Q: The target is a Hedgehog/Intein (Hint) domain-containing protein from Paracoccaceae.

Target sequence: MGATPRGETALRHLVRLAAGTAVHTLRGTLPVEALREGDRVIARSGAIRLERVWLEAPRDVEVVHVGAGTVAHGRPEGAQRIPADQPLLLRGERADLVYGRSPVTVPARRIVDGRLTRLLRVPDLRLVTLAFAAPAAIFAGDLEPVTCPESASASA

Starting minibinder: SLSRFSRKTQAIIGQLGREFFEAYAQRSSRGAKREAKRQMRALLRLIFGMTDAEFDAFFAELAA

Predicted structure:
């Protein structure tokens, strides 16, 4: 009688990124859709194991468009899009001035400034979800996405 | 040395550096090793503001 325990959803820590977003890993900087389970993703806490990854194609999605000149060092290498509700870690003087503390985590929509960062609604988005075993902040393009607990998406 | 970083940051740099160096050492060609080292340098600069002098000293310690 070796029945598998009835599984409760294990708490997972998720980052959701648009396909094409560059992610730093121990095997190189790769588009997020090229990541595989077991890859070591670079985070501020070290290289962390990617537990699961999957692609979805949600429709009618709010994204933040991050354009050239919104990054340190003035690197205009490419616009990126990020789901508007994806938490981001912000640091430095701007975080202190705007939010009264540094670092701070805010949803991506909060970085919209009406100039180089804009809120858009897109009809389709290829969305890649990364699942980690513990909370983390990773590096994606010029942004630092922070994990969100899966319970926000699993419980209703 | 990494003395300008906090003790917590030094520990994180140490762990990440050892993991990068392990990946670097596993590369089969000089070209692949050079690219892996370049990535390591760029990422430690991005994440921690590590200077080239700091990186060179740190990398030498890992290779010892």
């Amino acid at each position: 009688m070796g029945a598998t325990p009835r599984g409760e959803t294990a708490l997972r820590h998720l980052v959701r990124l648009a396909a094409g977003t560059a992610v730093h890993t121990l095997r190189g900087t790769l588009p997020v859709e090229a990541l595989r389970e077991g890859d070591r993703v670079i985070a501020r806490s070290g290289a962390i194991r990617l537990e699961r990854v999957w692609l979805e194609a949600p429709r009618d999605v709010e994204v933040v468009h991050v354009g050239a000149g919104t990054v340190a060092h003035g690197r205009p290498e490419g616009a990126q899009r990020i789901p508007a509700d994806q938490p981001l870690l912000l640091r430095g003087e701007r975080a202190d001035l705007v939010y009264g503390r540094s670092p701070v985590t805010v949803p991506a929509r909060r970085i919209v400034d009406g100039r180089l960062t804009r809120l858009l609604r897109v009809p389709d988005l290829r969305l890649v979800t990364l699942a980690f075993a513990a909370p983390a902040a990773i590096f994606a393009g010029d942004l630092e996405p922070v994990t969100c607990p899966e319970s926000a998406s699993a419980s209703a | 040395s990494l003395s300008r970083f906090s003790r917590k940051t030094q520990a994180i740099i140490g762990q990440l550096g050892r993991e990068f160096f392990e990946a670097y050492a596993q590369r089969s060609s000089r070209g692949a090793k050079r690219e892996a080292k370049r990535q390591m340098r760029a990422l430690l600069r991005l994440i921690f503001g590590m200077t080239d002098a700091e990186f060179d000293a740190f990398f030498a310690e890992l290779a010892a």

None of these binders has been made or assayed, so every structure and outcome here is a prediction.

What happens in the first step, which pairs E19F with A23V?

A: Predicted affinity is lower than for the start, which remains the current lead. In the binder's first helix, Glu19 forms a salt bridge with target Arg40, and Ala23 just grazes target Leu26. Phenylalanine cannot keep that charge pairing, which may explain the loss, but the variant has no reliable bound structure and neither replacement can be blamed separately.

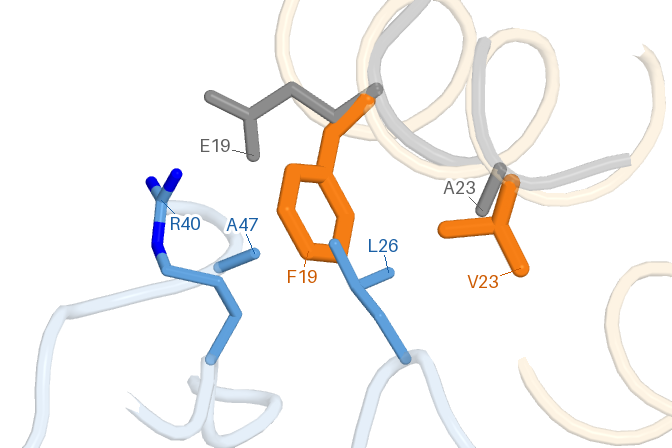
E19F and A23V laid onto the earlier design's pose, with old side chains in gray, new ones in orange, and target Leu26, Arg40 and Ala47 in blue. Throughout, dashed lines are the polar contacts of just the one model drawn; the description keeps to bonds found in a majority of the models.

Q: How about Q15L together with L16Y?

A: The pair comes out behind in the prediction. Also in the first helix, Gln15 brushes target Ser45, while Leu16 rests against target Ile42, Gly46 and Ala47. Tyrosine may be too bulky there, though the new contacts are uncertain and either replacement could be responsible.

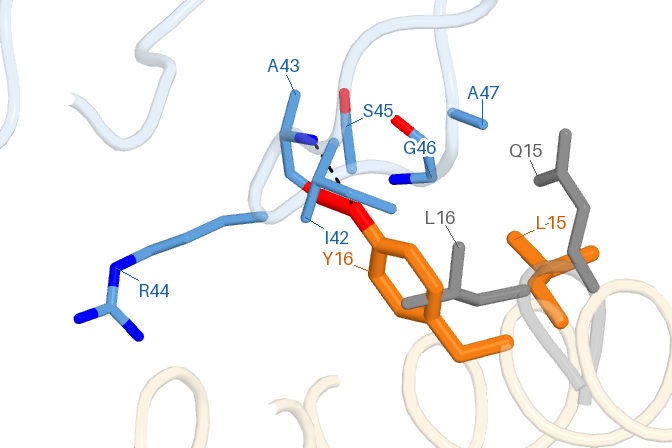
L16Y and Q15L beside the target stretch from Ile42 to Ala47.

Q: What does L16V do on its own?

A: It gives a poorer predicted binder, with no dependable placement on the target. Valine is still hydrophobic, but it is shorter and may not reach the surface that leucine covers around target Ile42 and Ala47. It is also less suited to a helix.

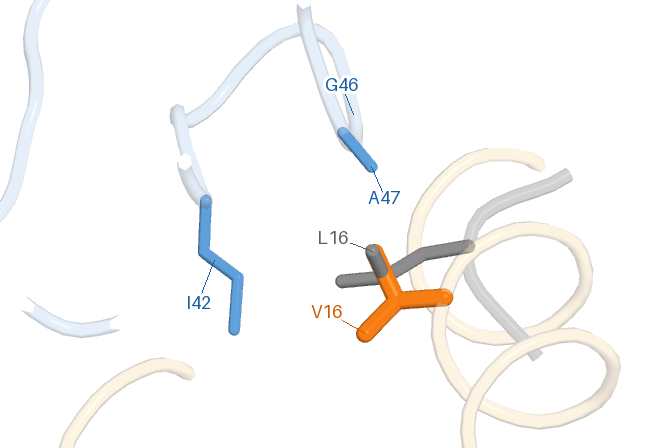
L16V with target Ile42, Gly46 and Ala47.

Q: And L16R?

A: This replacement is predicted to be harmful as well. Where the arginine would settle is unclear, but it brings a long, charged side chain to a nonpolar patch. Taken together, the variants at binder position 16 suggest a preference for a hydrophobic residue of about leucine's size.

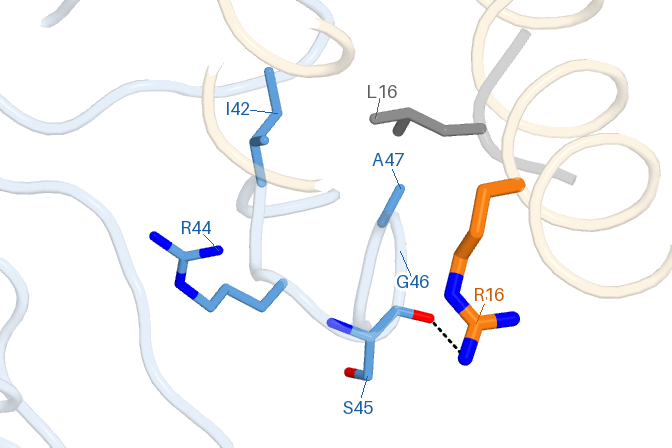
L16R near target Ile42, Arg44, Ser45, Gly46 and Ala47.

Q: What about F20R, a turn further along the helix?

A: The variant is expected to be a weaker binder. The ring of binder Phe20 lies against target Leu26 and Ile42, both hydrophobic. Arginine probably cannot stand in for that nonpolar face, although there is no trustworthy bound structure to show it.

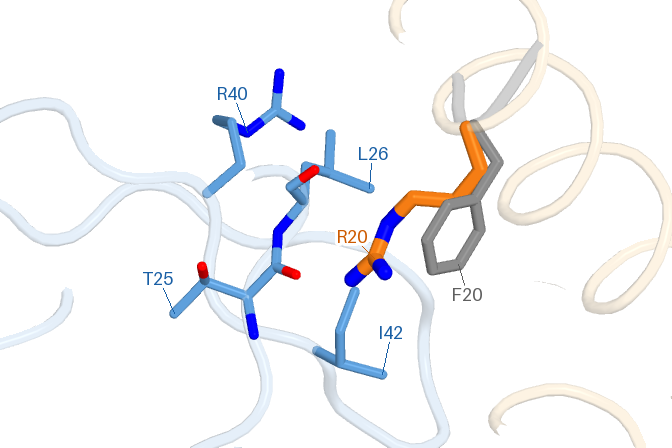
F20R laid onto the earlier design's pose, with target Thr25, Leu26, Arg40 and Ile42.

Q: How does L43S fare in the binder's second helix?

A: Its predicted affinity is lower. Binder Leu43 leans on target His24, and a small, polar serine would likely give up that packing. The variant's own contacts cannot be assigned with confidence.

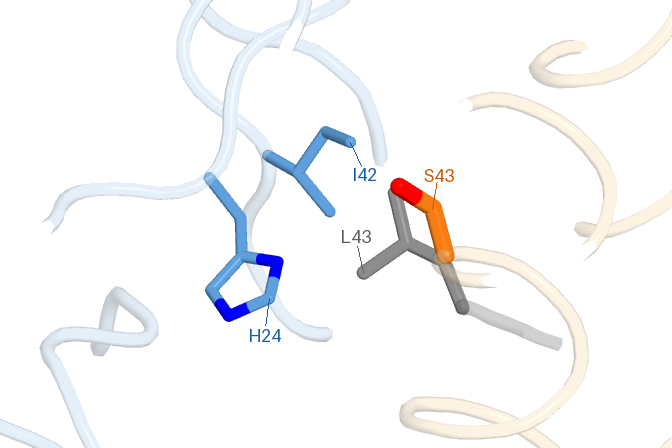
L43S with target His24 and Ile42.

Q: What is the effect of Q39I, in the same helix?

A: It comes out behind the current lead in the prediction. Binder Gln39 only skims target Arg27, Gly28 and Thr29, and the variant's binding geometry is unresolved, so the contacts explain little. One possibility is that this site suits a side chain able to form hydrogen bonds.

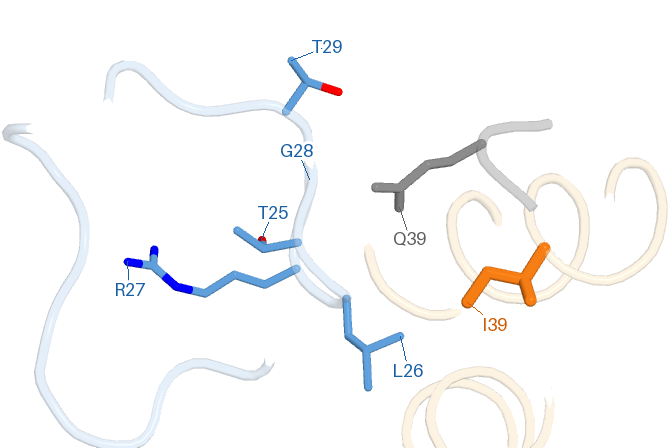
Q39I laid onto the earlier design's pose, beside target Thr25 through Thr29.

Q: What does Q15L do without L16Y?

A: Even alone, it is predicted to be harmful, so the earlier pair's loss cannot simply be assigned to the tyrosine. Binder Gln15 has only a glancing contact with target Ser45, and the leucine variant cannot be placed reliably. The contacts do not account for this result.

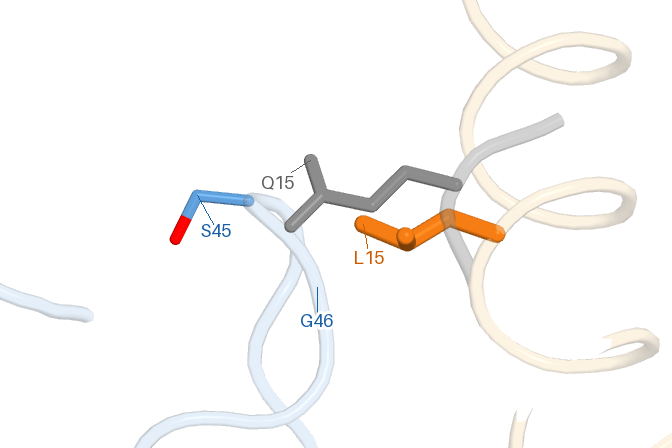
Q15L next to target Ser45 and Gly46.

Q: And Q15Y at that position?

A: That is also a poorer predicted binder, again without a well-defined complex, and the start is still the current lead. Leucine and tyrosine are both more hydrophobic than glutamine, which hints that this edge of the interface prefers a flexible, polar residue.

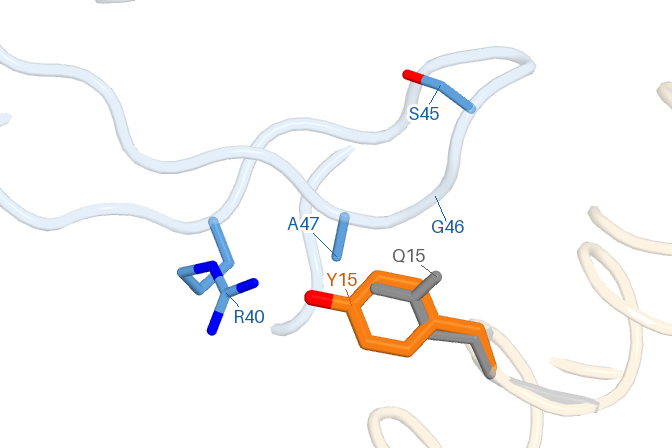
Q15Y laid onto the earlier design's pose, with target Arg40, Ser45, Gly46 and Ala47.

Q: What comes of Q39H?

A: Predicted affinity is higher, and this variant becomes the current lead. Where glutamine made only faint contact, binder His39 forms hydrogen bonds with target His24 and Thr29 and sits against target Gly28. Histidine offers a flat ring whose nitrogens can donate or accept hydrogen bonds, a combination that plausibly suits these strand residues. Elsewhere, binder Leu16 loses its packing against target Gly46.

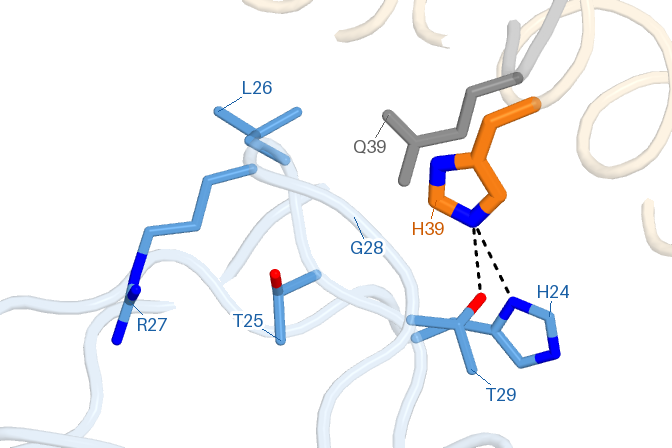
Q39H with the target segment from His24 to Thr29.

Q: With His39 carried forward, how does E19I do?

A: It is expected to be a much weaker binder. In the current lead, Glu19 lies against target Leu26 as well as pairing with target Arg40. The variant has no convincing bound arrangement. Isoleucine might supply nonpolar contact, but like the earlier phenylalanine it lacks a negative charge, so the missing salt bridge is a likely cause.

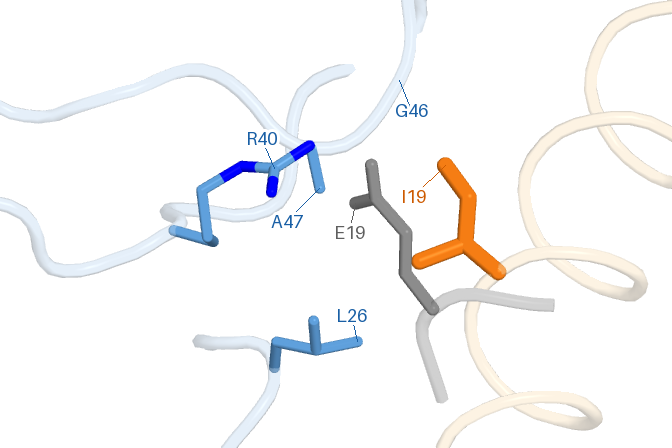
E19I with target Leu26, Arg40, Gly46 and Ala47.

Q: The next step combines H39Q and I47Q. What is the result?

A: The pair comes out far behind in the prediction, and its contacts are uncertain. Returning to glutamine at binder position 39 undoes the histidine's gain. In the second helix, binder Ile47 makes a backbone hydrogen bond with target Arg44 and nestles against target Phe139, a ring that polar glutamine may suit less well. How much I47Q adds to the loss is not established.

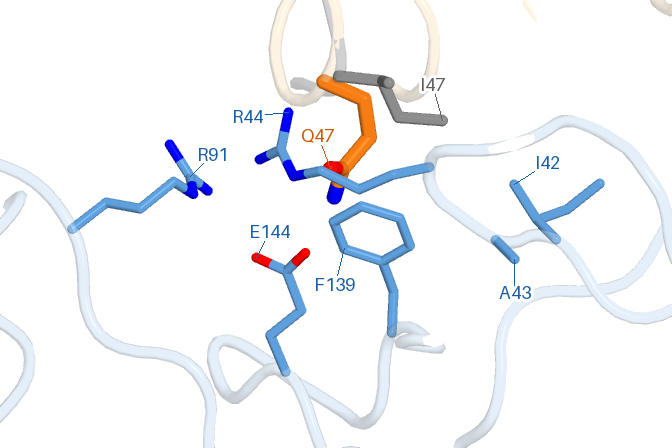
I47Q laid onto the earlier design's pose, with target residues including Ile42, Arg44 and Phe139.

Q: What about A23L with I47V?

A: This is a far better predicted binder, and both replacements join His39 in the current lead. Binder Leu23 reaches target Leu26 and Arg27, a loop that alanine hardly met. Binder Val47 keeps the backbone hydrogen bond with target Arg44 and the contact with target Phe139, and now also fits against Arg44.

Binder His39 changes partners too, trading its hydrogen bonds with target His24 and Thr29 for bonds to the backbone of target Thr25 and Gly28. The gain may reflect a closer fit across both helices, but neither replacement can take the credit alone.

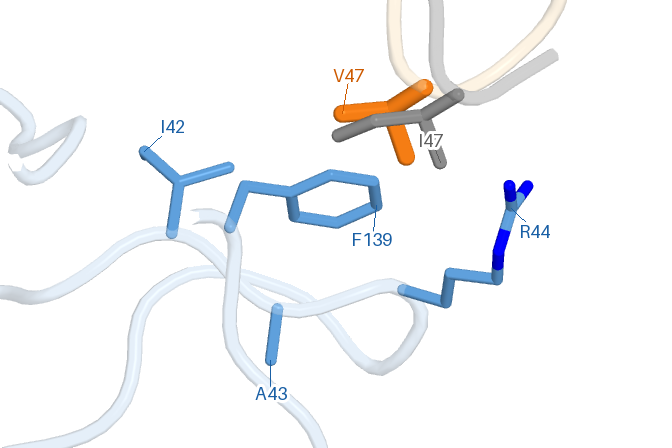
I47V with target Ile42, Ala43, Arg44 and Phe139.

Q: On that design, what does L43V do?

A: It is predicted to be helpful and is carried into the current lead. Just before this step, binder Leu43 contacts target His24 and Ile42, whereas Val43 keeps only Ile42. Losing a contact does not itself explain a gain. A compact hydrophobic residue may let the helix sit more comfortably while keeping nonpolar surface that serine lacks, though serine was assessed in the starting design.

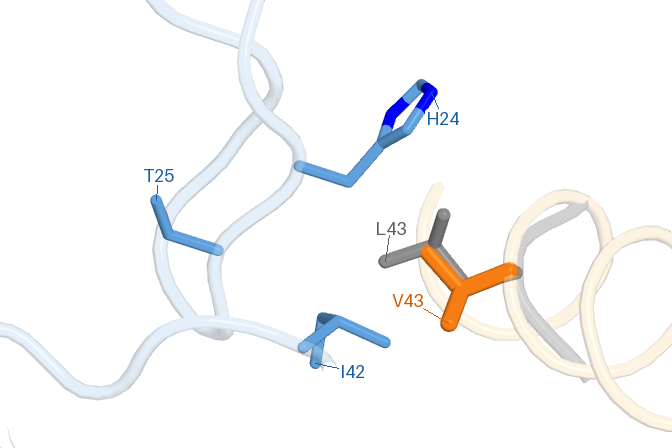
L43V beside target His24, Thr25 and Ile42.

Q: How does F20T compare with the current lead?

A: Predicted affinity is far lower, so the binder keeps Phe20. Its ring spans target Leu26 and Ile42, while threonine scarcely reaches Leu26. Elsewhere, binder Leu16 and Leu23 gain packing against target Gly46 and Arg27 respectively, and binder His39 loses its packing against target Thr29. Together with F20R, this suggests that the position needs both bulk and hydrophobicity.

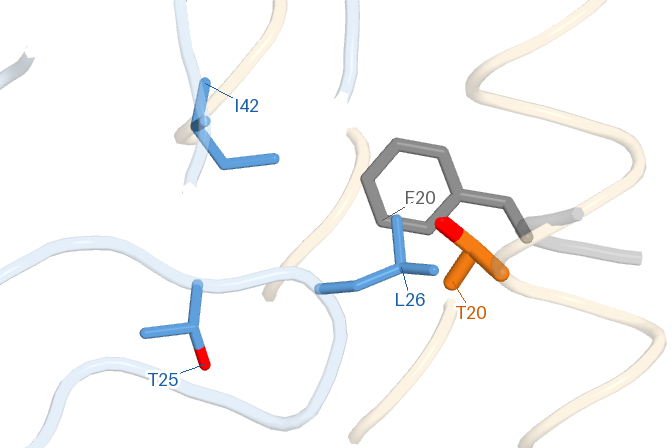
F20T with target Thr25, Leu26 and Ile42.

Q: And H39T?

A: That variant is expected to be a weaker binder, and the current lead stands. Binder His39 bonds to the backbone of target Thr25 and Gly28 and rests on Gly28 and Thr29. Threonine makes only marginal contact with target Thr25, Leu26 and Gly28. It is polar but probably too short, so reach and shape seem to matter along with hydrogen bonding.

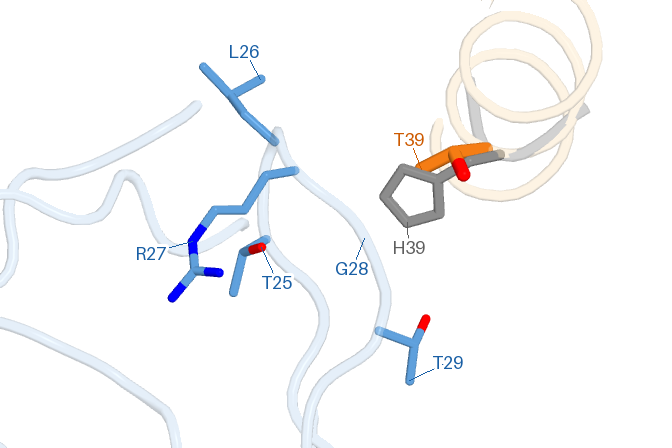
H39T beside target Thr25 through Thr29.

Q: Which design is best overall?

A: The one carrying A23L, Q39H, L43V and I47V. It comes out far ahead of the start in the prediction, and its interface is modelled with confidence.

Its sequence: SLSRFSRKTQAIIGQLGREFFELYAQRSSRGAKREAKRHMRAVLRLVFGMTDAEFDAFFAELAA

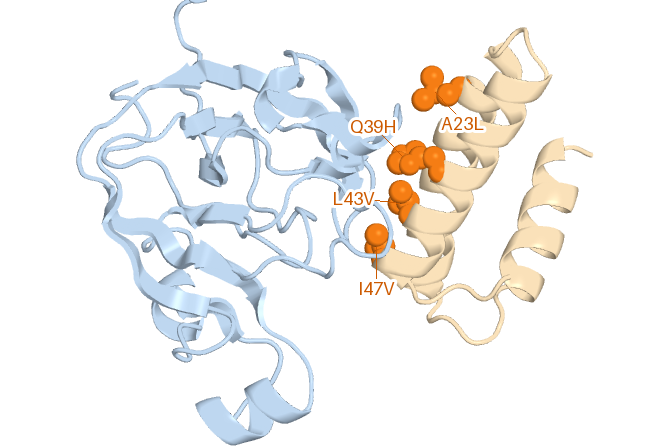
The whole final complex, with the target in pale blue, the binder in pale orange, and the side chains that differ from the start as orange spheres.

Q: What does this target want from a binder?

A: The predictions favor hydrophobic packing from both helices, supported by well-placed polar contacts. On the binder's first helix, that means a large nonpolar Phe20 against target Leu26 and Ile42, a medium-sized Leu16 against target Ala47, and Leu23 reaching target Leu26. Binder Ile12 adds contact with target Ser45, and the acidic Glu19 pairs with target Arg40.

On the binder's second helix, they favor His39, whose ring bonds to the backbone of target Thr25 and Gly28. They also favor compact hydrophobic residues: Val43 against target Ile42, and Val47 against target Arg44 and Phe139, although the benefit of Val47 is seen only together with Leu23. Binder Leu46 covers target His24 and Phe139 but, like Ile12, is never varied.

In the binder, the predictions argue against removing the charge at position 19, putting a small or charged residue at 20, or moving away from leucine at 16. They also disfavor more hydrophobic residues at 15, isoleucine or threonine at 39, and serine at 43.